# Antibody Fv variants against an Amycolatopsis HEPN domain protein

The antibody Fv covers a largely helical surface of the SAV-6107-like HEPN domain-containing protein from Amycolatopsis. Two helical stretches and the short loop between them present a mixture of charged, aromatic and aliphatic side chains.

Target sequence, possibly one domain of the protein: MTSVLTDNLGNTRPVPRPRPRPVTSDTLAELARLAALAELARRSSPSLMHHAILAGTSPATVAAAAQVDVAEAHIRWHEWADTAVGRDEYLRVHTAFAEAVVARHDALEEDL

Starting Fv: VH: EVTLKESGPALVKPTQTLTLTCTFSGFSLSELNVQVGWIRQPPGKALEWLANIDGDDDKYYNPSLKNRLTISKDTSKNQVVLTMTNMDPVDTATYYCARVENRRLAVWGQGTMVTVSS VL: DIQMTQSPSSLSASVGDRVTITCLASEDIKYEIAWYQQKPGKAPKLLIYANAFLDSGVPSRFSGSGSGTDYTLTISSLQPEDFATYYCQQGYTDVLTFGGGTKVEIK

Backbone model:
């Protein structure tokens, strides 16, 4: 499907098509970049939750910042912490999360 | 896949020393927060924890049995050995080894029955 | 040593029933409790760790809850394959201790 242009001297050349956005190349590069960012966030988020809670931030606030509920934040933190933190810090943060998960559950049942 | 298997004698006479070996694959004791432990269960009775050993060779024993138990490892063979001295008929039980993950018993062997009888 | 008192020691229930098993610890164990299922002639199997986390492949009808010294395993709708003995275990200290077990019989 090639159209041609004819100039005032009768010569022909192909009509330049508007270049489609290089969707496959730019789109695949953008998908790879987003995947890398998502992976970085996944690896880094639990340690940030951990240190914020040790510094006094509530688990509910930390979960809200991560845009997940506190039960999901607890699971993500625990998967990392299970092998990455010492016993004393683990217990402090685990207890804080566990209490916040219970408090959230109780609040939802009261609204029913 | 993580697997553990107990081996040792099925019959031990009173006063003898029991030696049990746990052979495992799919993990190494050098992994952080990974331990291997021993648990026993007398027929029809509850589970009783005996001992754990971690990749740093730190050892933890049930205090009521501490003077009778020795746990050790051979990392090159991926084996853990439990020795229990002065066996008595009340020690008749199924003995399990298990992979310990952060103080929970995540993967268990099939168990080996040890009978202590004259 | 932390003593774990598990109750009831046995129970009978029908398929579809909600079953509740409790463990009382002699001191605060900070949510560091695990639950195991053992079928006759088999090794125990981890169900729940750190109070509320299901082990991989465990059906969602199993749940754990509690705090302080009081902890509960719940089976929301009992199935025939849930006939087993259940044990709690505290992991708060380096000396692990189990509850006495609860035998669940299906009517």
């Amino acid at each position: 499907m090639t159209s041609v242009l004819t100039d005032n001297l009768g010569n022909t050349r192909p009509v330049p098509r508007p270049r489609p956005r290089p969707v496959t190349s730019d789109t695949l590069a953008e998908l790879a970049r987003l995947a890398a960012l998502a992976e970085l966030a996944r690896r880094s988020s639990p340690s940030l939750m951990h240190h914020a809670i040790l510094a006094g931030t509530s688990p509910a606030t930390v979960a809200a910042a991560a845009q997940v509920d506190v039960a999901e934040a607890h699971i993500r933190w625990h998967e990392w912490a299970d092998t990455a933190v010492g016993r004393d810090e683990y217990l402090r943060v685990h207890t804080a999360f566990a209490e916040a998960v219970v408090a959230r559950h109780d609040a939802l049942e009261e609204d029913l | 896949e993580v697997t553990l298997k107990e081996s040792g004698p099925a019959l031990v006479k009173p006063t003898q020393t029991l030696t049990l070996t746990c052979t495992f694959s799919g993990f190494s004791l050098s992994e952080l927060n990974v331990q291997v432990g021993w648990i026993r269960q007398p027929p029809g009775k509850a589970l009783e924890w005996l001992a754990n050993i971690d990749g740093d060779d730190d050892k933890y024993y049930n205090p009521s049995l501490k003077n009778r138990l020795t746990i050790s490892k051979d990392t090159s063979k991926n084996q853990v050995v439990l020795t229990m001295t002065n066996m008595d008929p009340v020690d008749t039980a199924t003995y399990y080894c298990a992979r310990v993950e952060n103080r929970r018993l995540a993967v268990w062997g099939q168990g080996t029955m040890v009978t202590v009888s004259s | 040593d932390i003593q774990m008192t598990q109750s009831p020691s046995s129970l009978s229930a029908s398929v579809g029933d909600r079953v509740t098993i409790t463990c009382l610890a002699s001191e605060d164990i900070k949510y560091e409790i695990a639950w195991y299922q053992q079928k006759p002639g088999k090794a125990p199997k981890l169900l729940i760790y750190a109070n509320a986390f299901l082990d991989s492949g465990v059906p969602s009808r199993f749940s754990g809850s509690g705090s302080g010294t009081d902890y509960t395993l719940t089976i929301s709708s009992l199935q025939p394959e849930d006939f087993a003995t259940y044990y709690c275990q505290q992991g708060y200290t380096d000396v692990l201790t189990f509850g006495g077990g609860t035998k669940v019989e299906i009517k």

All structures and binding outcomes here are computed predictions, not measurements. Numbering is sequential along each chain. Binder residues are marked VH or VL, and unmarked residues belong to the target. Each variant is built on and compared with the current lead, initially the starting Fv.

## 1. VL N51→F

VL N51, in CDR-L2, has no persistent contact with the target. With phenylalanine, predicted binding is greatly improved, and the variant becomes the current lead. The ring lies against A98 and V102, probably burying nonpolar surface that asparagine leaves unused. A hydrogen bond from VH N33 to the D82 backbone is lost.

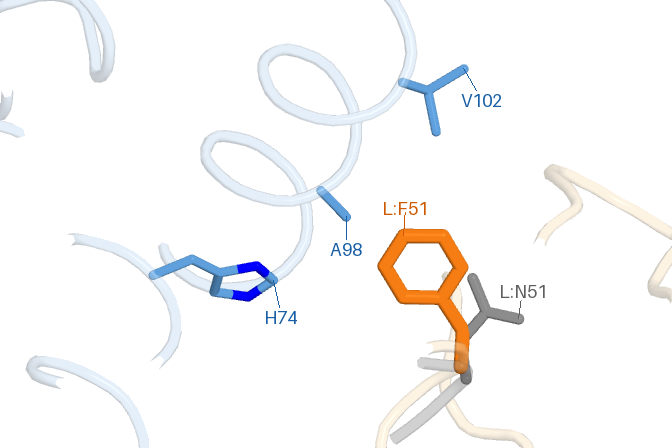
VL N51→F near H74, A98 and V102, with the old side chain gray, the new one orange and target residues blue. Only one of the repeated predictions is pictured each time, with dashes for its possible hydrogen bonds; the text follows the consensus of the predictions, so the two can differ.

## 2. VL F53→I

VL F53, also in CDR-L2, rests against H74, I75 and H78. Isoleucine is predicted to be beneficial and is carried forward. It touches the same residues, while VL F51 now also reaches H74 and V101, and VL E32 meets H94. The smaller side chain may let its neighbors settle closer.

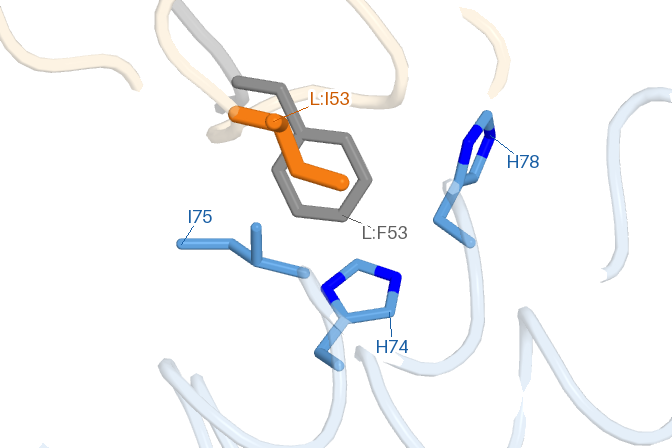
VL F53→I beside H74, I75 and H78.

## 3. VL F51→L / VL I53→T / VL Y92→F

VL F51 contacts H74, A98, V101 and V102, and VL I53 contacts H74, I75 and H78. VL Y92, in CDR-L3, touches L91 and hydrogen-bonds to R87 through its backbone. The variant is a far poorer predicted binder and is dropped. No reliable pose emerges, so contacts cannot explain the loss or single out a replacement.

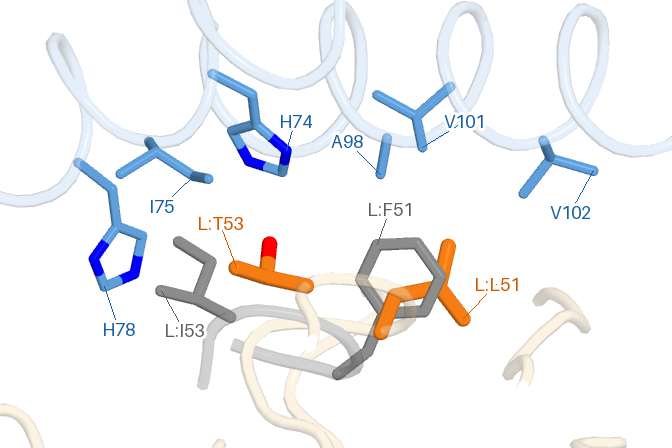
VL F51→L / VL I53→T with H74, I75, H78, A98, V101 and V102.

## 4. VH L32→I / VH E101→R / VL Y31→A

VH L32, in CDR-H1, has no stable contact in the current lead, and VH E101, in CDR-H3, sits near the similarly charged D82. VL Y31, in CDR-L1, lies across H94, T95, A98 and E99, with a backbone hydrogen bond to H94. Predicted affinity is higher, and all three replacements enter the current lead.

VH I32 touches T83 and V85, VH R101 forms a salt bridge with D82, and VL A31 keeps only the backbone bond. New hydrogen bonds join VH N33 to the V85 backbone and the VL K30 backbone to H94, while VL A50 eases away from H78. Turning repulsion into attraction at D82 plausibly helps, but this variant isolates no single replacement.

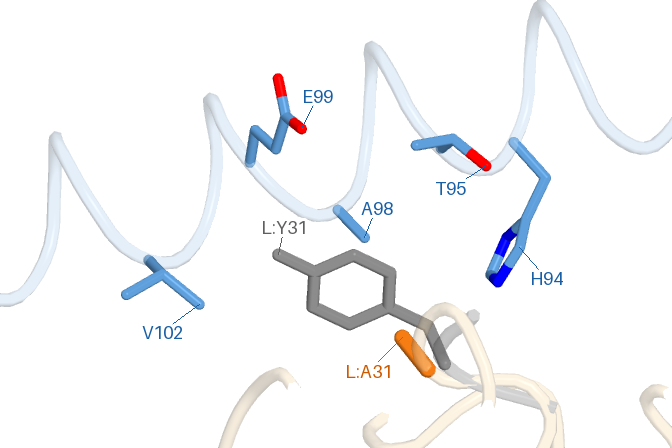
VL Y31→A with H94, T95, A98, E99 and V102.

## 5. VH I32→T

VH I32 sits against T83 and V85. Threonine is predicted to be neutral and is not adopted. It keeps the T83 contact but loses V85, as does VH N33, and VH N102 loses its hydrogen bond to R87 and its contact with Y90. These interactions seem to contribute little.

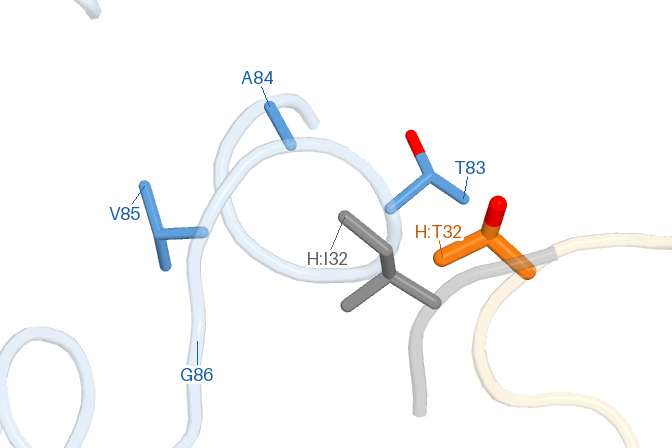
VH I32→T near T83, A84, V85 and G86.

## 6. VL E32→K

VL E32, in CDR-L1, forms a salt bridge with R87, hydrogen-bonds to Y90 and H94, and nestles among Y90, L91 and H94. Lysine is predicted to diminish binding sharply, so glutamate stays. The variant cannot be placed with confidence, but a positive charge here would probably repel R87.

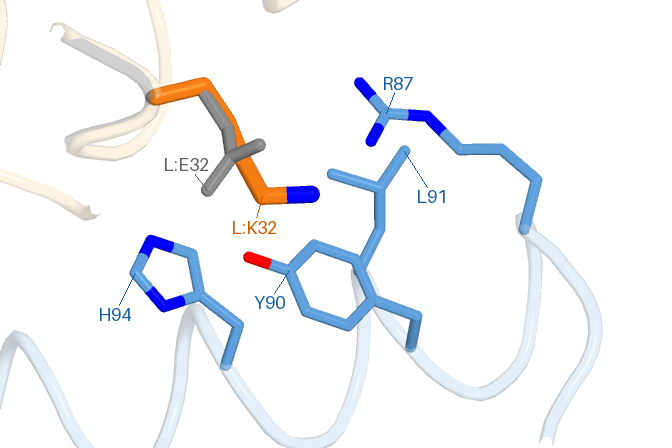
VL E32→K laid onto the current lead's pose, with R87, Y90, L91 and H94.

## 7. VL E32→V

The same glutamate, partner to R87, Y90, L91 and H94, is exchanged for a small nonpolar residue. Predicted binding is reduced, and the current lead stands. Valine only grazes L91 and H94. The VH R101 salt bridge and the bonds from VH N102 and VL G91 to R87 disappear, although VH Y60 gains a bond to R87 and VH I32 reaches A84 and G86. Removing the acid appears costly, if less so than reversing its charge.

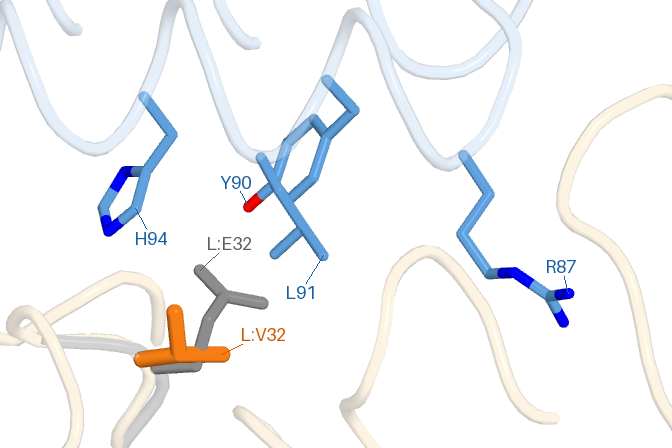
VL E32→V facing R87, Y90, L91 and H94.

## 8. VH R103→G / VL E32→A / VL F51→L

VH R103, in CDR-H3, leans on R87 despite their like charges. VL E32 bonds to R87, Y90 and H94, and VL F51 covers H74, A98, V101 and V102. Predicted affinity is much lower, and the variant is set aside.

VH G103 and VL A32 make only glancing contact, and VL L51 retains just A98. The VH R101 salt bridge and further hydrogen bonds to R87 are lost. Variant 7 suggests that losing the glutamate accounts for part of the decline.

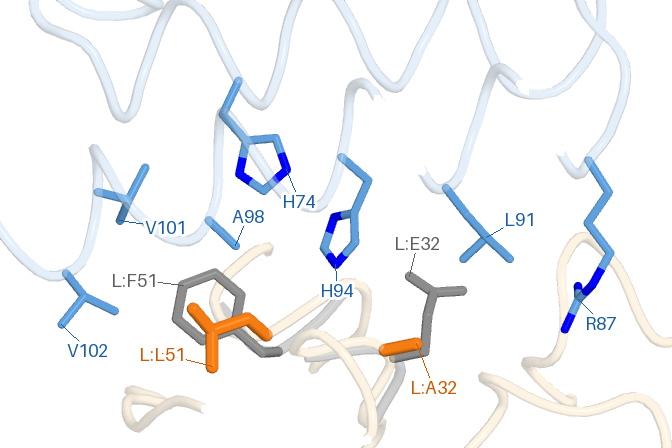
VL E32→A / VL F51→L with H74, R87, L91, H94, A98, V101 and V102.

## 9. VL A31→I

VL A31 engages H94 through a backbone hydrogen bond alone. Isoleucine is predicted to be strongly deleterious and is not kept. Its side chain meets H94 and A98, but the backbone bond is gone, VL E32 loses L91, and VL F51 and VL I53 lose H74. A branched side chain here may push its neighbors off the target.

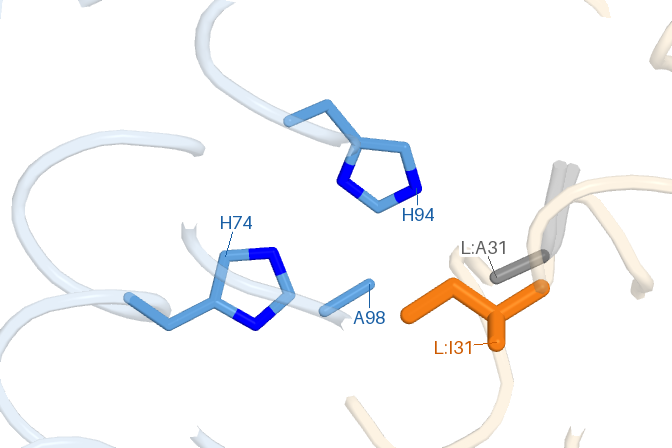
VL A31→I near H74, H94 and A98.

## 10. VL G91→A

VL G91, in CDR-L3, hydrogen-bonds to R87 through its backbone. Predicted binding is essentially unchanged with alanine, and glycine is retained. The backbone bond survives, suggesting room for a methyl group. VH N102 trades R87 and Y90 for a bond to the D82 backbone, and VH N33 releases V85.

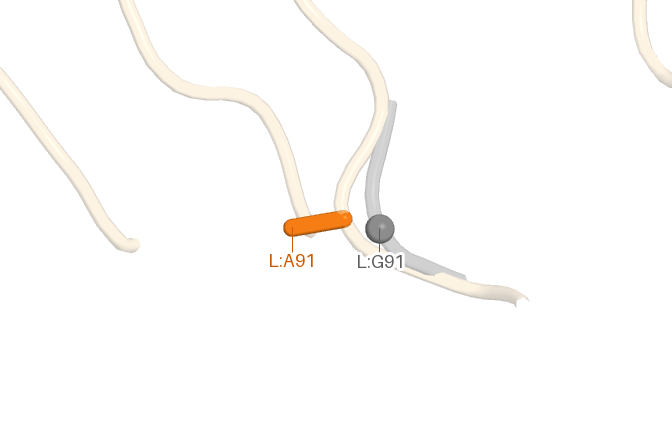
VL G91→A, with no target residue close enough to be drawn.

## 11. VH R103→L / VL K30→T / VL F51→R

VH R103 lies against R87, the backbone of VL K30 in CDR-L1 bonds to H94, and VL F51 spans H74, A98, V101 and V102. The combination greatly reduces predicted binding and is discarded.

VH L103 still touches R87, and VL T30 keeps the backbone bond and adds T95, but VL R51 merely brushes A98, V101 and V102. The salt bridges of VH R101 and VL E32 vanish, as does the bond from VL A31 to H94. A charge probably suits the nonpolar patch poorly, although its effect is not isolated.

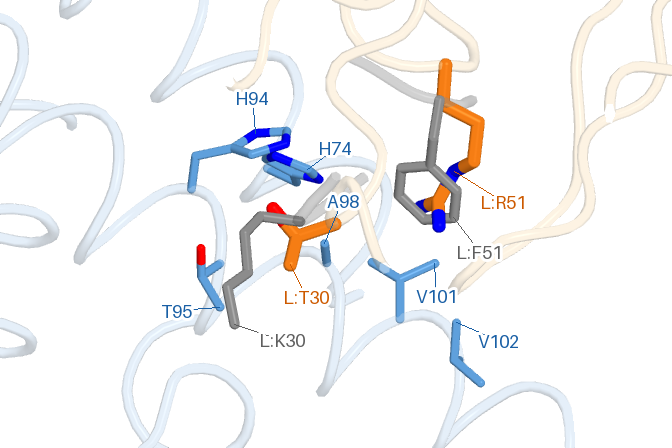
VL K30→T / VL F51→R with H74, H94, T95, A98, V101 and V102.

## 12. VL F51→L

The VL F51 ring, which touches H74, A98, V101 and V102, is now the only side chain replaced. Predicted affinity is about the same, and phenylalanine stays. Leucine contacts only A98, so a sizeable hydrophobic group there may suffice. This replacement alone therefore does not explain variants 3 and 8.

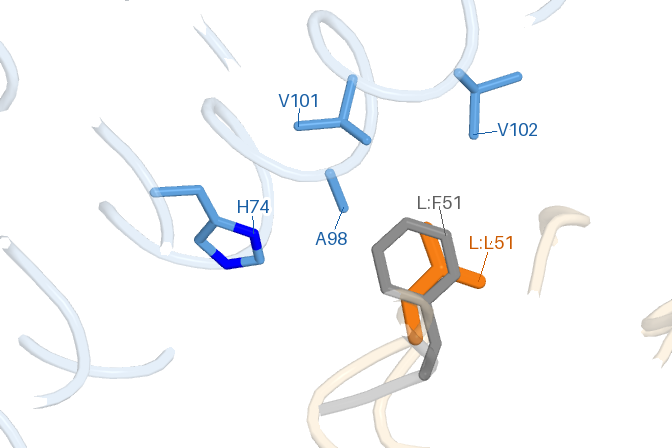
VL F51→L beside H74, A98, V101 and V102.

## 13. VH R101→E / VH R103→N / VL F51→L

VH R101 pairs with D82, VH R103 rests on R87, and VL F51 covers the patch around A98. This is a much poorer predicted binder, leaving the current lead in place. VH E101 again puts a negative charge beside D82, while VH N103 touches R87 and VL L51 touches A98. Since the leucine is tolerated alone, the VH replacements are the likelier cause, plausibly through repulsion at D82.

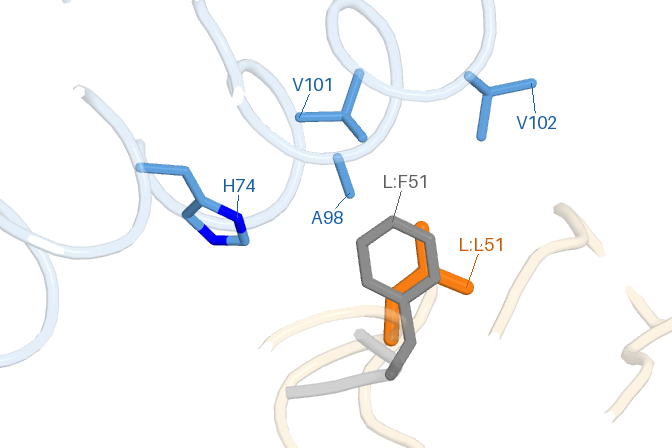
The VL F51→L replacement of this variant, with H74, A98, V101 and V102.

## 14. VH R104→Y / VL A50→S / VL G91→E

VH R104, in CDR-H3, forms a salt bridge with D82. VL A50, in CDR-L2, lightly touches H74, H78, Y90 and H94, and the VL G91 backbone bonds to R87. Together the replacements are predicted to be highly deleterious, and none is kept.

VH Y104 finds no lasting contact, VL S50 hydrogen-bonds to H78, and VL E91 preserves the backbone bond. VH I32, VH N33 and VH N102 lose T83, V85 and R87, respectively. The missing salt bridge and crowding at VL 91 are both possible causes.

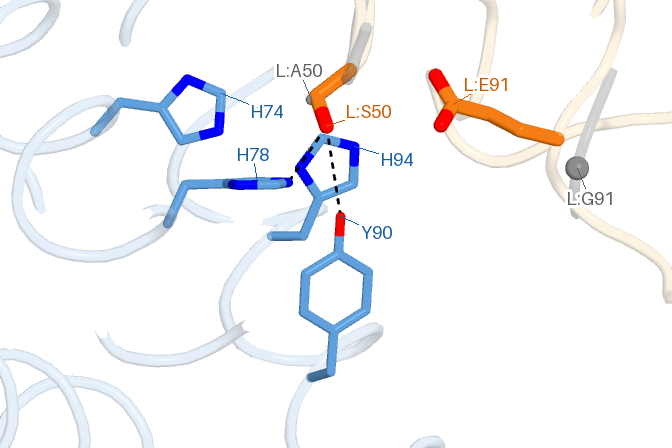
VL A50→S / VL G91→E with H74, H78, Y90 and H94.

## 15. VL I53→F

VL I53, which contacts H74, I75 and H78, reverts to the starting residue. Predicted affinity is lower, so isoleucine remains. Phenylalanine reaches the same residues, and VL A50 regains H78. The losses at VH N33 and VH N102 also occur in neutral variants, so the contacts do not explain the preference, although it agrees with variant 2.

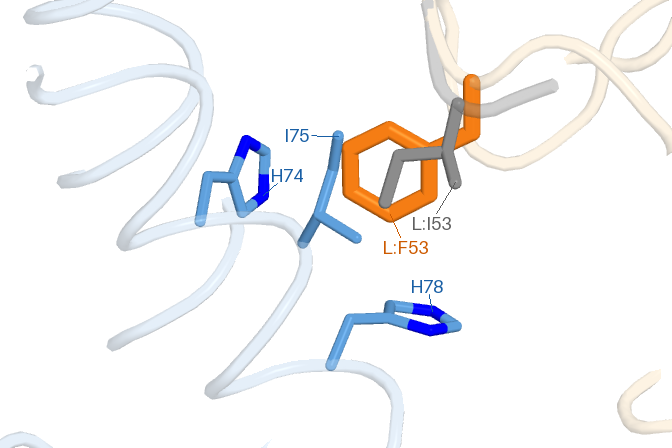
VL I53→F against H74, I75 and H78.

## 16. VL F51→V

VL F51, in contact with H74, A98, V101 and V102, gives way to a shorter, branched residue. Valine is predicted to diminish binding and is not adopted. It only skims H74, H94 and A98, while several contacts shift elsewhere. Unlike leucine and phenylalanine, it seems too short to sit firmly on A98.

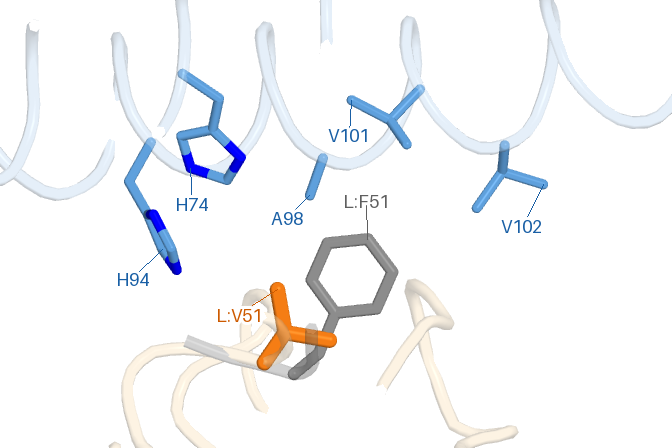
VL F51→V with H74, H94, A98, V101 and V102.

## 17. VL G91→W

VL G91 contributes its backbone hydrogen bond to R87. With tryptophan, predicted binding is severely reduced, and the current lead is retained. The new residue makes no sustained contact, and VL E32, VL Y92 and VH N102 all lose their bonds to R87, which pairs with VL D94 instead. The bulky ring probably forces a rearrangement that alanine does not.

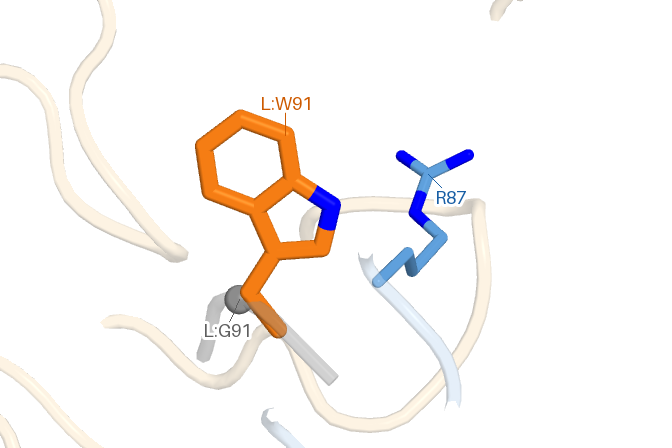
VL G91→W near R87.

## 18. VH R103→N

VH R103 lies against R87, bringing positive charges together. Asparagine is predicted to be neutral and is not carried forward. It still touches R87, while VH R101 exchanges its salt bridge for a hydrogen bond to the D82 backbone. With variant 12, this points to VH R101→E as the main liability in variant 13, unless the replacements interact. Avoiding repulsion at D82 may matter more than that particular salt bridge.

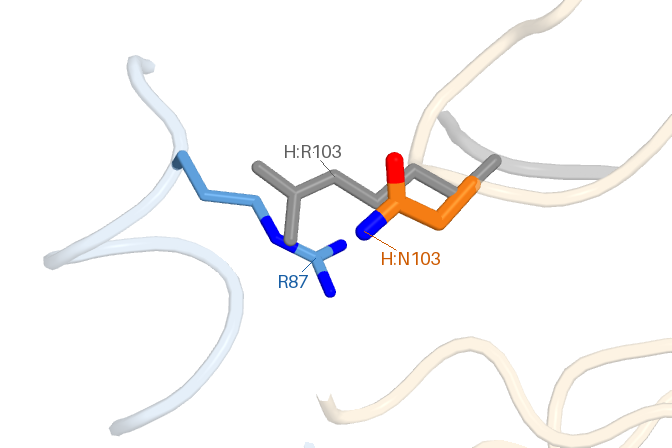
VH R103→N beside R87.

## Final design and target preferences

The best design overall is variant 4, a far better predicted binder than the starting Fv, with a confidently modeled interface. It carries VH L32→I / VH E101→R / VL Y31→A / VL N51→F / VL F53→I.

Final Fv: VH: EVTLKESGPALVKPTQTLTLTCTFSGFSLSEINVQVGWIRQPPGKALEWLANIDGDDDKYYNPSLKNRLTISKDTSKNQVVLTMTNMDPVDTATYYCARVRNRRLAVWGQGTMVTVSS VL: DIQMTQSPSSLSASVGDRVTITCLASEDIKAEIAWYQQKPGKAPKLLIYAFAILDSGVPSRFSGSGSGTDYTLTISSLQPEDFATYYCQQGYTDVLTFGGGTKVEIK

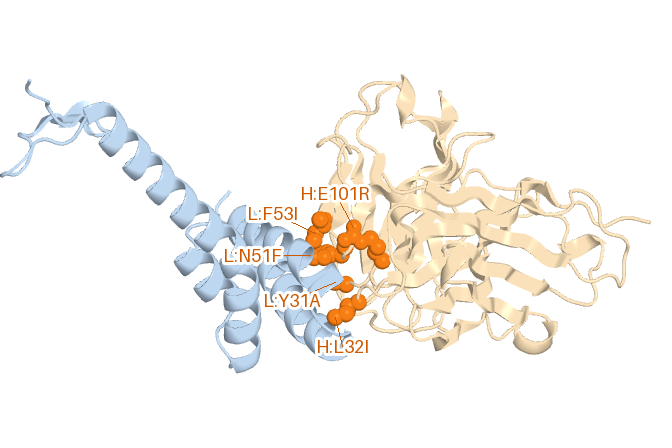
The final complex, with the target pale blue, the binder pale orange and side chains that differ from the start as orange spheres.

The predictions favor complementary charges at D82 and R87. VH R101 and VH R104 face D82, supported by hydrogen bonds from VH N33 and VH N102. Glutamate at VL 32 links R87, Y90 and H94, and the backbones of VL G91 and VL Y92 also hold R87.

Along the helices, the predictions favor hydrophobic side chains of suitable size: phenylalanine or leucine at VL 51 to reach A98, and isoleucine over phenylalanine at VL 53, with framework VL Y49 also resting on H78. Small residues suit VL 31 (alanine) and VL 91 (glycine or alanine). VH 32 tolerates threonine, and VH 103 tolerates asparagine.

Predicted binding suffers with lysine or valine at VL 32, isoleucine at VL 31, tryptophan at VL 91, and asparagine or valine at VL 51. On the weaker evidence of combined replacements, the predictions also disfavor an acid at VH 101, arginine at VL 51 and the loss of VH R104.